# Antibody Fv design against a Gemmataceae acylphosphatase

The target was an acylphosphatase from Gemmataceae, a small enzyme of a family that hydrolyzes acyl phosphates.

Target sequence: MAKVVYYSGHVQGVGFRATTAWIARTHPQIRGWVRNLSDGRVELLADGESSAIETFLADVRERMADHITAEETFEREPDQALTGFRIAH

Starting Fv: VH: QVQLVQSGAEVKKPGSSVKVSCKASGGSFSDNVYSWVRQAPGQGLEYLGWILPINDWTKYNEKFKGRVTITADKSTSTAYMELSSLRSEDTAVYYCARLELDDEEPDIIFYWGQGTMVTVSS VL: DVVMTQSPLSLPVTLGQPASISCRSSQSLGGSDGNTSLYWFQQRPGQSPRRLIYKASKRSSGVPDRFSGSGSGTDFTLKISRVEAEDVGVYYCMQLLRKKITFGQGTKLEIK

Co-folded model of the target and the binder:
Amino acid sequence: MAKVVYYSGHVQGVGFRATTAWIARTHPQIRGWVRNLSDGRVELLADGESSAIETFLADVRERMADHITAEETFEREPDQALTGFRIAH
Amino acid sequence: QVQLVQSGAEVKKPGSSVKVSCKASGGSFSDNVYSWVRQAPGQGLEYLGWILPINDWTKYNEKFKGRVTITADKSTSTAYMELSSLRSEDTAVYYCARLELDDEEPDIIFYWGQGTMVTVSS
Amino acid sequence: DVVMTQSPLSLPVTLGQPASISCRSSQSLGGSDGNTSLYWFQQRPGQSPRRLIYKASKRSSGVPDRFSGSGSGTDFTLKISRVEAEDVGVYYCMQLLRKKITFGQGTKLEIK
Repeated sequence: MAKVVYYSGHVQGVGFRATTAWIARTHPQIRGWVRNLSDGRVELLADGESSAIETFLADVRERMADHITAEETFEREPDQALTGFRIAH
Repeated sequence: QVQLVQSGAEVKKPGSSVKVSCKASGGSFSDNVYSWVRQAPGQGLEYLGWILPINDWTKYNEKFKGRVTITADKSTSTAYMELSSLRSEDTAVYYCARLELDDEEPDIIFYWGQGTMVTVSS
Repeated sequence: DVVMTQSPLSLPVTLGQPASISCRSSQSLGGSDGNTSLYWFQQRPGQSPRRLIYKASKRSSGVPDRFSGSGSGTDFTLKISRVEAEDVGVYYCMQLLRKKITFGQGTKLEIK
């Protein structure tokens, strides 16, 4: 499955994307990407098993909690073309 | 090309501190992880901790909790490891390693410094 | 913490013969070659470590094809199909799970 999460708060310019990418490399079941949005939010796509996604997102939330004021999560169709986790633009 | 150049060898007395530097050149400094690993004479590799300089995110091996401090200076592209309350068993070669994310091959590229010998003796 | 256990710790081998090194983790590192967080490093005498294998089974660029890695879950193996003199050194398995790095004890490969 896949999930898209939108993070609001002081989430740009604080290492959010780099931190997320490094967390993802320690979660070998997760594929996806993270990017900054022009409206000041961060968009994260996580593709994998549901429990693996939950564990990964919990680590991101734990690390970035002081910067996040809100998050919205949506389900998405899996993307079979994804081969890893990267910072997107 | 990425290079990591570490500070020179040090001789220290028990109870003192040592701060080893690791200056990086090539590529971006701030968004890569800098890890510290040591190797006592005739012994294996032992992880100390790491830092992500862009936001100073650090993780430490609990064996060294309270004695190791890892920092980074983005303006000089230099990572630091400080070990306090030195003991003779802290005699080792200390390595810095830069861990880069590889987008083409979704894994981690490792670059190693040359090592810094720290000798703790009275 | 994840504990990495290597066997053997000392491995004398005749030139041209195969060598095999085992690494066992205290926690699963994943079930497939695609995303297993298991690495093998070689450290030649007097040198910094060099990555040989990543994702349990993938050779790093410039690593001869006589080196191969295998395994999943908690059990991993590094094999050298025909040992050469340049293979002398210490071999470490390493894991990176939940932002922690743990090395095995090392296996010293020597030519007997």

The site centered on the target helix carrying A18, T19, W22, I23, R25 and T26, with its flanking loops and a second helix bearing D59 and R63. Antibody residues are marked heavy or light and numbered sequentially along each chain; unmarked residues belong to the target. All structures and binding effects described here were predicted by computation, and none was measured experimentally.

Each variant was built on and compared with the baseline, the best design up to that point.

## Heavy W57->Y / heavy L101->H

This pair was predicted to weaken binding. Heavy Y57 in CDR-H2 kept the tryptophan's contacts with T19, I23 and R63. Heavy H101 in CDR-H3 hydrogen-bonded to R25 but gave up the leucine's packing against W22, and the salt bridge from light R98 to D59 also disappeared. Neither mutation could be blamed individually.

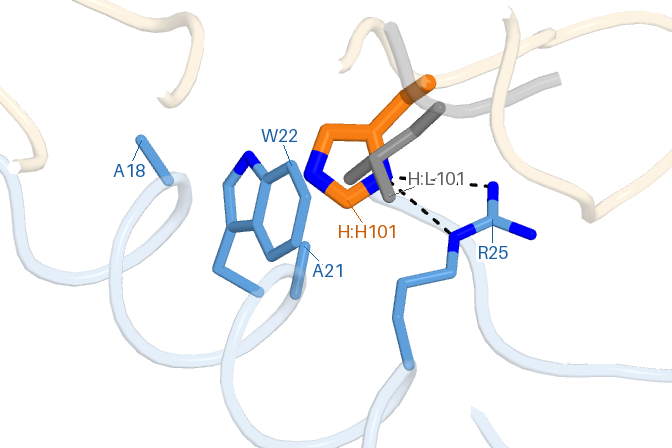
Heavy L101->H beside A18, A21, W22 and R25, with the old side chain gray, the new one orange and target residues blue. Dashes in these pictures mark polar contacts in a single prediction; the text counts only contacts that most of the models share.

## Heavy N55->W

Heavy N55->W was computed to be unfavorable. The tryptophan preserved this CDR-H2 position's hydrogen bond to T19 and added packing against V14, R63, M64 and H67. However, heavy P106 lost its backbone hydrogen bond to R25, so the bulky ring may have shifted the fit.

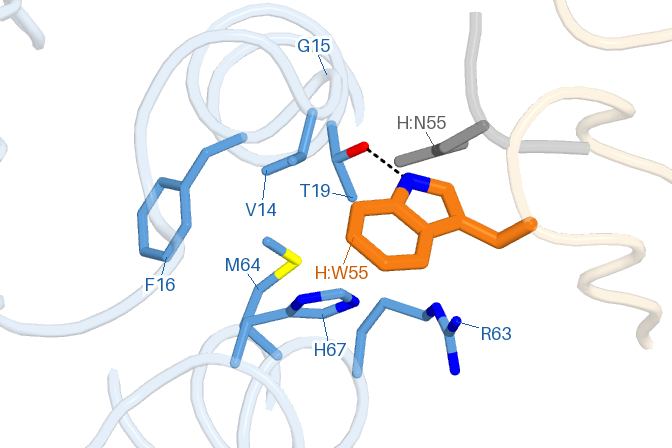
Heavy N55->W among V14, T19, R63, M64 and H67.

## Heavy D102->Q

Heavy D102->Q was expected to enhance affinity and entered the baseline. The CDR-H3 aspartate had only grazed R25, whereas the glutamine made a backbone hydrogen bond to it. Heavy D103 and heavy D107 gained packing against R86 and R25, respectively, although some other contacts lapsed. Removing one charge from this acidic loop may have helped it settle around R25.

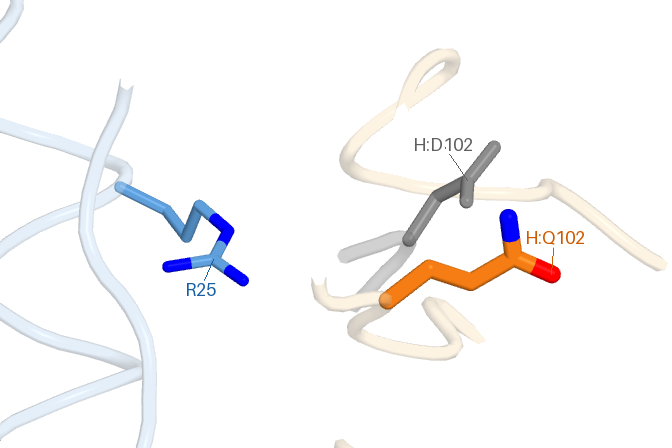
Heavy D102->Q next to R25.

## Light K99->M

Light K99->M left predicted affinity essentially unchanged and was not kept. The CDR-L3 lysine had formed salt bridges with D59 and E62. Methionine lost them but retained the backbone hydrogen bond to T26 and packed against that residue, perhaps in compensation.

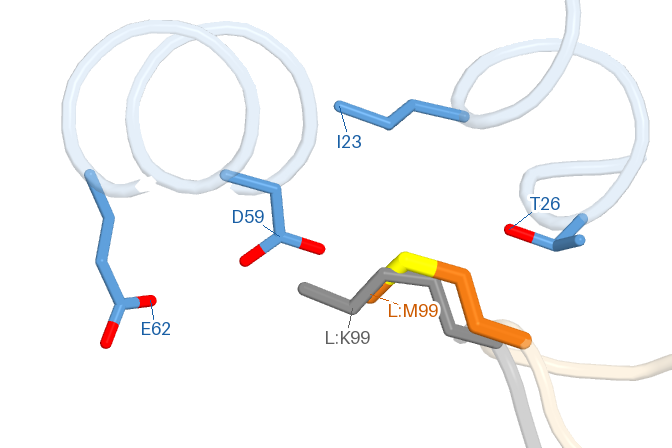
Light K99->M with I23, T26, D59 and E62.

## Heavy V33->L

Heavy V33->L, in CDR-H1, was computed to be neutral, so valine stayed. Both side chains rested against W22. Heavy I108 gained contact with that ring while heavy W50 lost it, suggesting that the larger residue merely redistributed the packing.

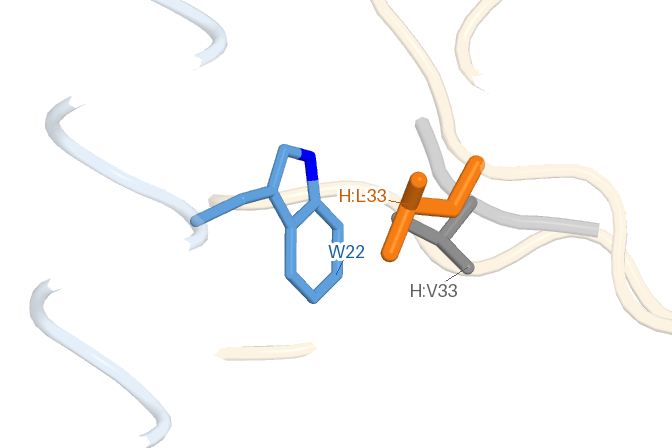
Heavy V33->L beside W22.

## Light L96->I

Weaker binding was predicted for light L96->I. The CDR-L3 leucine had packed against W22 and T26, but isoleucine only brushed R25 and T26. Since the two are similar in size and hydrophobicity, branching nearer the backbone probably suited this surface less well.

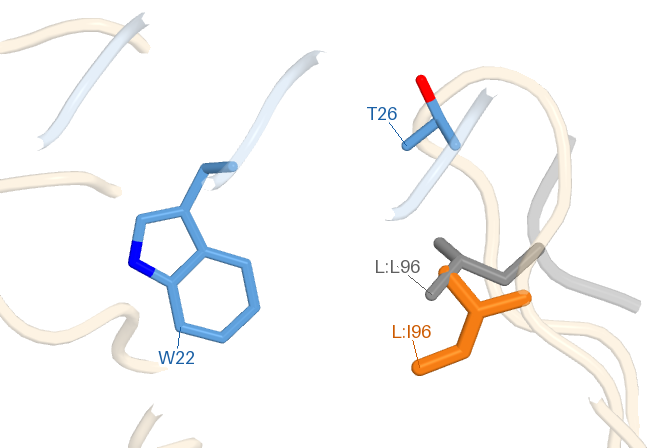
Light L96->I near W22 and T26.

## Heavy N55->D

Heavy N55->D was expected to reduce affinity. Aspartate gained a salt bridge with R63 but no longer hydrogen-bonded to T19, and heavy Q102 lost its bond to R25. Asparagine's amide can donate a hydrogen bond where a carboxylate cannot, and the new charge pair apparently did not cover the losses.

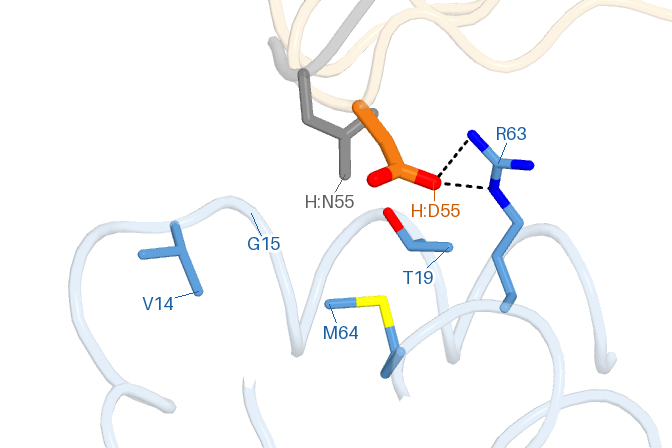
Heavy N55->D with V14, T19 and R63.

## Heavy L52->F / heavy D103->S

Together, these mutations made little difference to predicted binding and were set aside. Phenylalanine extended the CDR-H2 leucine's packing from T19 to A18 and W22. Serine gave up the aspartate's contact with R86, and several CDR-H3 interactions with R25 vanished. Gains and losses may have canceled.

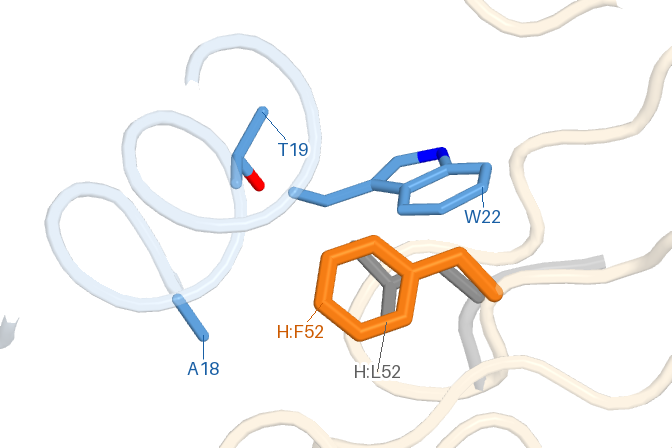
Heavy L52->F alongside A18, T19 and W22.

## Heavy I54->H

Heavy I54->H was computed to be strongly unfavorable. The CDR-H2 isoleucine had lain against G15; histidine kept that contact, reached V14 and hydrogen-bonded to the G15 backbone. These contacts did not explain the large penalty, though burying a polar ring can be costly.

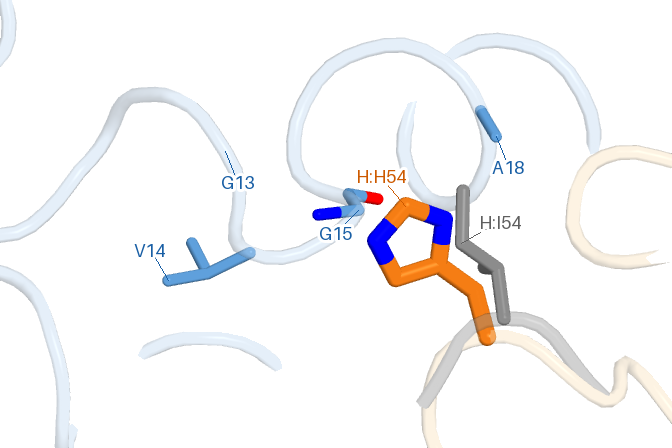
Heavy I54->H by G13, V14, G15 and A18.

## Light K99->Y

With light K99->Y, expected affinity stayed about level, and the baseline stood. Tyrosine exchanged the lysine's salt bridges and backbone hydrogen bond for packing against I23 and T26, apparently an even trade.

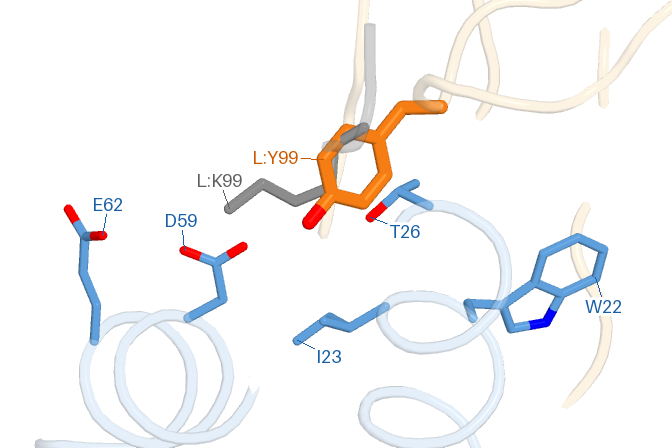
Light K99->Y near I23, T26, D59 and E62.

## Light K99->L

Light K99->L had no appreciable computed effect and was not adopted. Like methionine, leucine packed against T26 and preserved the backbone hydrogen bond. The lysine's salt bridges to D59 and E62 again seemed replaceable.

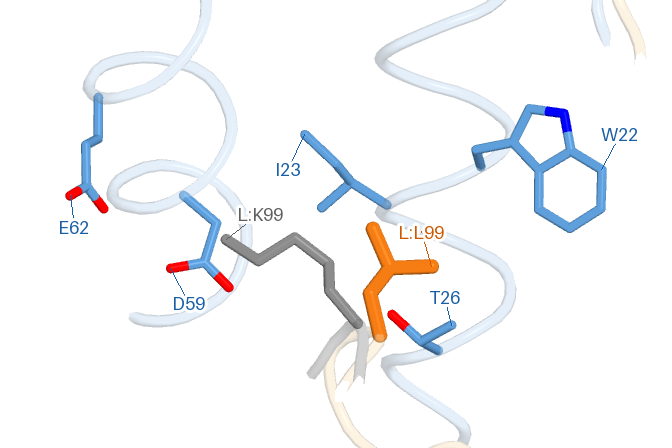
Light K99->L with I23, T26, D59 and E62.

## Heavy W50->E

Heavy W50->E was predicted to weaken binding. The CDR-H2 tryptophan had leaned on W22, whereas glutamate found no lasting contact with the target. A smaller, charged side chain was probably a poor substitute for that aromatic surface.

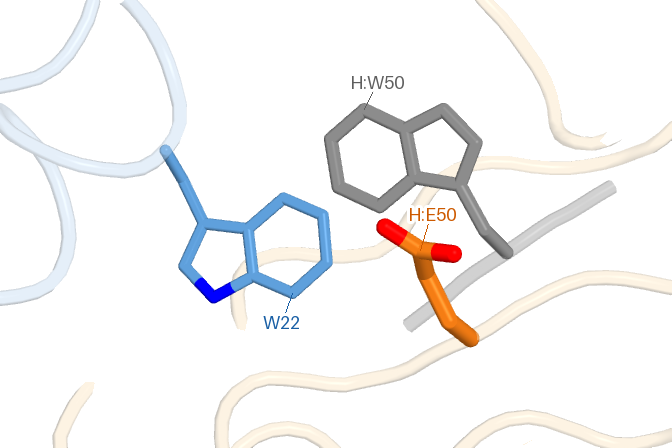
Heavy W50->E next to W22.

## Heavy L52->Q / light L96->W

This combination was expected to reduce affinity. Heavy Q52 replaced packing against T19 with a hydrogen bond, while light W96 held on to W22 but lost T26. Heavy W50 also came away from W22, possibly through crowding. Either mutation could have been responsible.

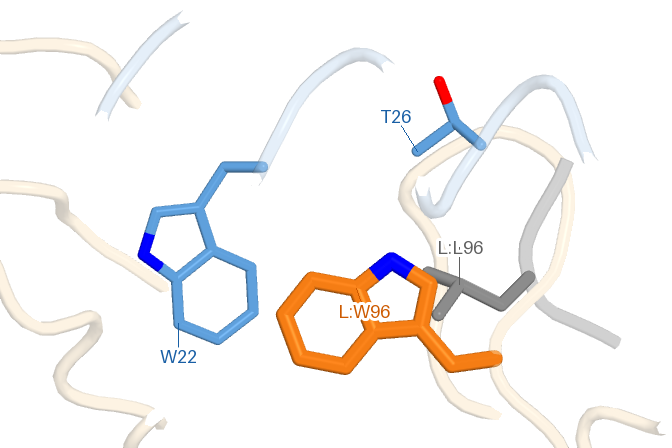
Light L96->W beside W22 and T26.

## Heavy W57->F / light L97->F

The double mutation was predicted to strengthen binding, and both changes joined the baseline. Each phenylalanine kept its predecessor's partners: T19, W22, I23 and R63 for heavy F57, and P28 for light F97 in CDR-L3. Heavy L52 additionally reached A18, and heavy N55 hydrogen-bonded to the V14 backbone. CDR-H2 may have seated better, but this variant did not separate the two contributions.

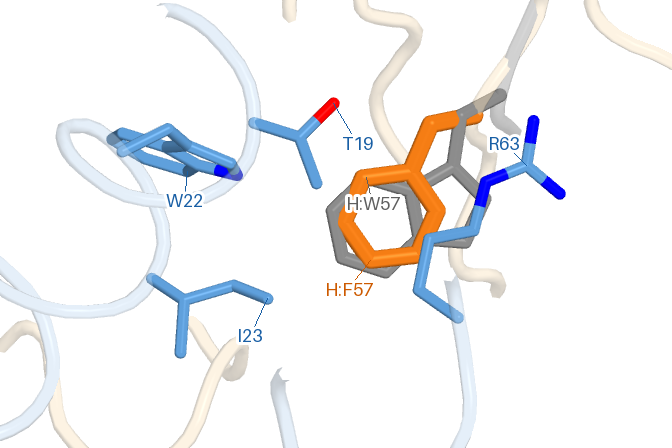
Heavy W57->F among T19, W22, I23 and R63.

## Heavy F57->W / light K99->L

These mutations were computed to be unfavorable together. The restored tryptophan lacked the phenylalanine's W22 contact, and light L99 traded the lysine's polar interactions for packing against W22 and T26. Because light K99->L had been neutral on the previous baseline, the result suggested a preference for phenylalanine at heavy 57.

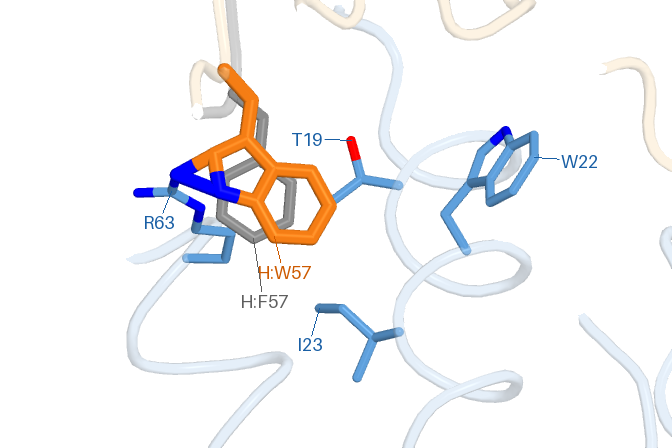
Heavy F57->W among T19, W22, I23 and R63.

## Heavy V33->L / heavy I108->T

This pair was expected to reduce affinity sharply. Heavy L33 still met W22, but heavy T108 in CDR-H3 lost the isoleucine's marginal contact with R25, and heavy Q102 lost its bond there. The earlier neutrality of heavy V33->L pointed toward the threonine or the combination. Direct contacts hardly explained so large an effect; the isoleucine may have supported the loop's shape.

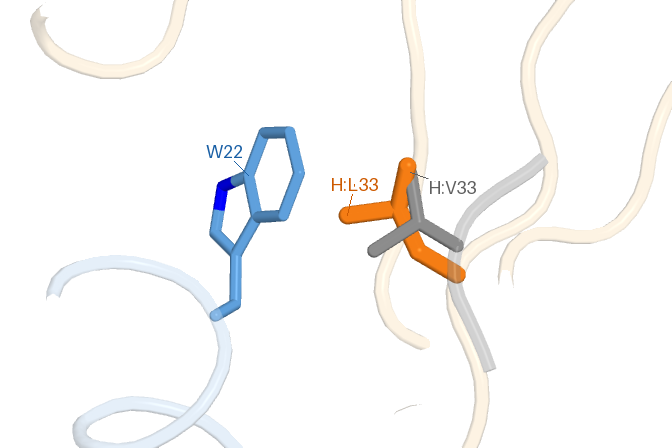
Heavy V33->L next to W22.

## Light G30->A

Light G30->A was predicted to weaken binding greatly. Glycine and alanine alike only skimmed P28 and Q29, leaving no clear explanation in their contacts. Glycine allows backbone angles that alanine disfavors, so CDR-L1 may have changed shape, consistent with new contacts from light S32 to P28 and Q29.

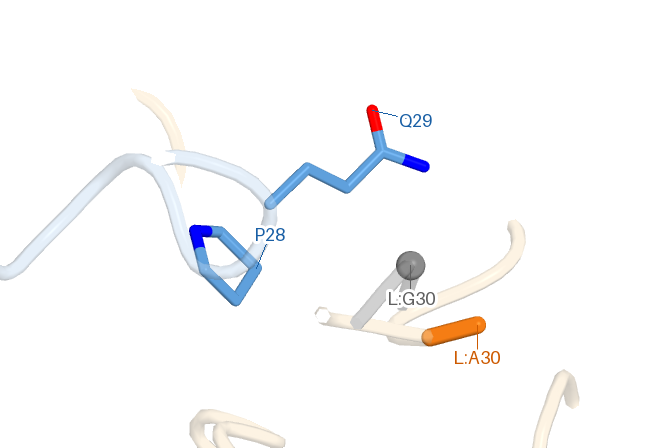
Light G30->A near P28 and Q29.

## Light K99->E

Light K99->E was computed to be favorable and was kept. Glutamate replaced the salt bridges to D59 and E62 with one to R63, packed against I23 and retained the backbone hydrogen bond to T26. Heavy W50 and heavy T58 also gained contacts with R63. Since uncharged replacements had brought no improvement, the benefit probably came from engaging R63 more than from removing lysine.

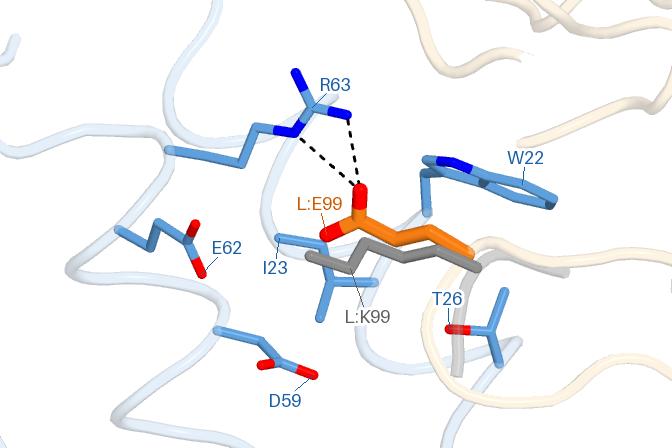
Light K99->E with I23, T26, D59, E62 and R63.

## Heavy W57->F / heavy D102->Q / light L97->F / light K99->E

The best design carried these four mutations. It was predicted to bind far better than the starting Fv, and its interface was modeled with confidence.

Final Fv: VH: QVQLVQSGAEVKKPGSSVKVSCKASGGSFSDNVYSWVRQAPGQGLEYLGWILPINDFTKYNEKFKGRVTITADKSTSTAYMELSSLRSEDTAVYYCARLELQDEEPDIIFYWGQGTMVTVSS VL: DVVMTQSPLSLPVTLGQPASISCRSSQSLGGSDGNTSLYWFQQRPGQSPRRLIYKASKRSSGVPDRFSGSGSGTDFTLKISRVEAEDVGVYYCMQLFREKITFGQGTKLEIK

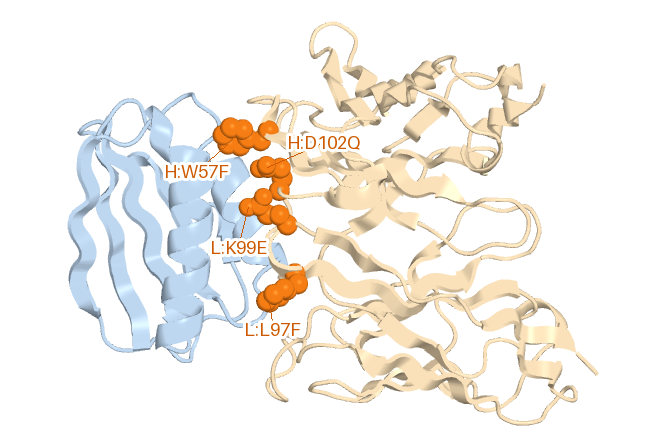
The final complex, with the target pale blue, the Fv pale orange and side chains that differ from the start as orange spheres.

## What the predictions favored

The predictions favored a nonpolar surround for W22, supplied by heavy V33, heavy W50, heavy L99, heavy L101 and light L96. Toward G15 and T19, they preferred isoleucine at heavy 54, a hydrogen-bonding asparagine at heavy 55 and probably phenylalanine at heavy 57, adopted together with light F97.

R25 was held mainly by backbone hydrogen bonds from CDR-H3, where neutral glutamine at heavy 102 did better than aspartate. Complementary charges completed the interface: light D33 with R31, light R98 with D59, and light E99 with R63.

The changes most strongly disfavored were histidine at heavy 54, alanine at light 30, and threonine at heavy 108 combined with leucine at heavy 33. Glutamate at heavy 50, tryptophan or aspartate at heavy 55, and isoleucine at light 96 were also predicted to weaken binding. Extra contacts at a mutated position were a poor guide unless the surrounding loops were considered too.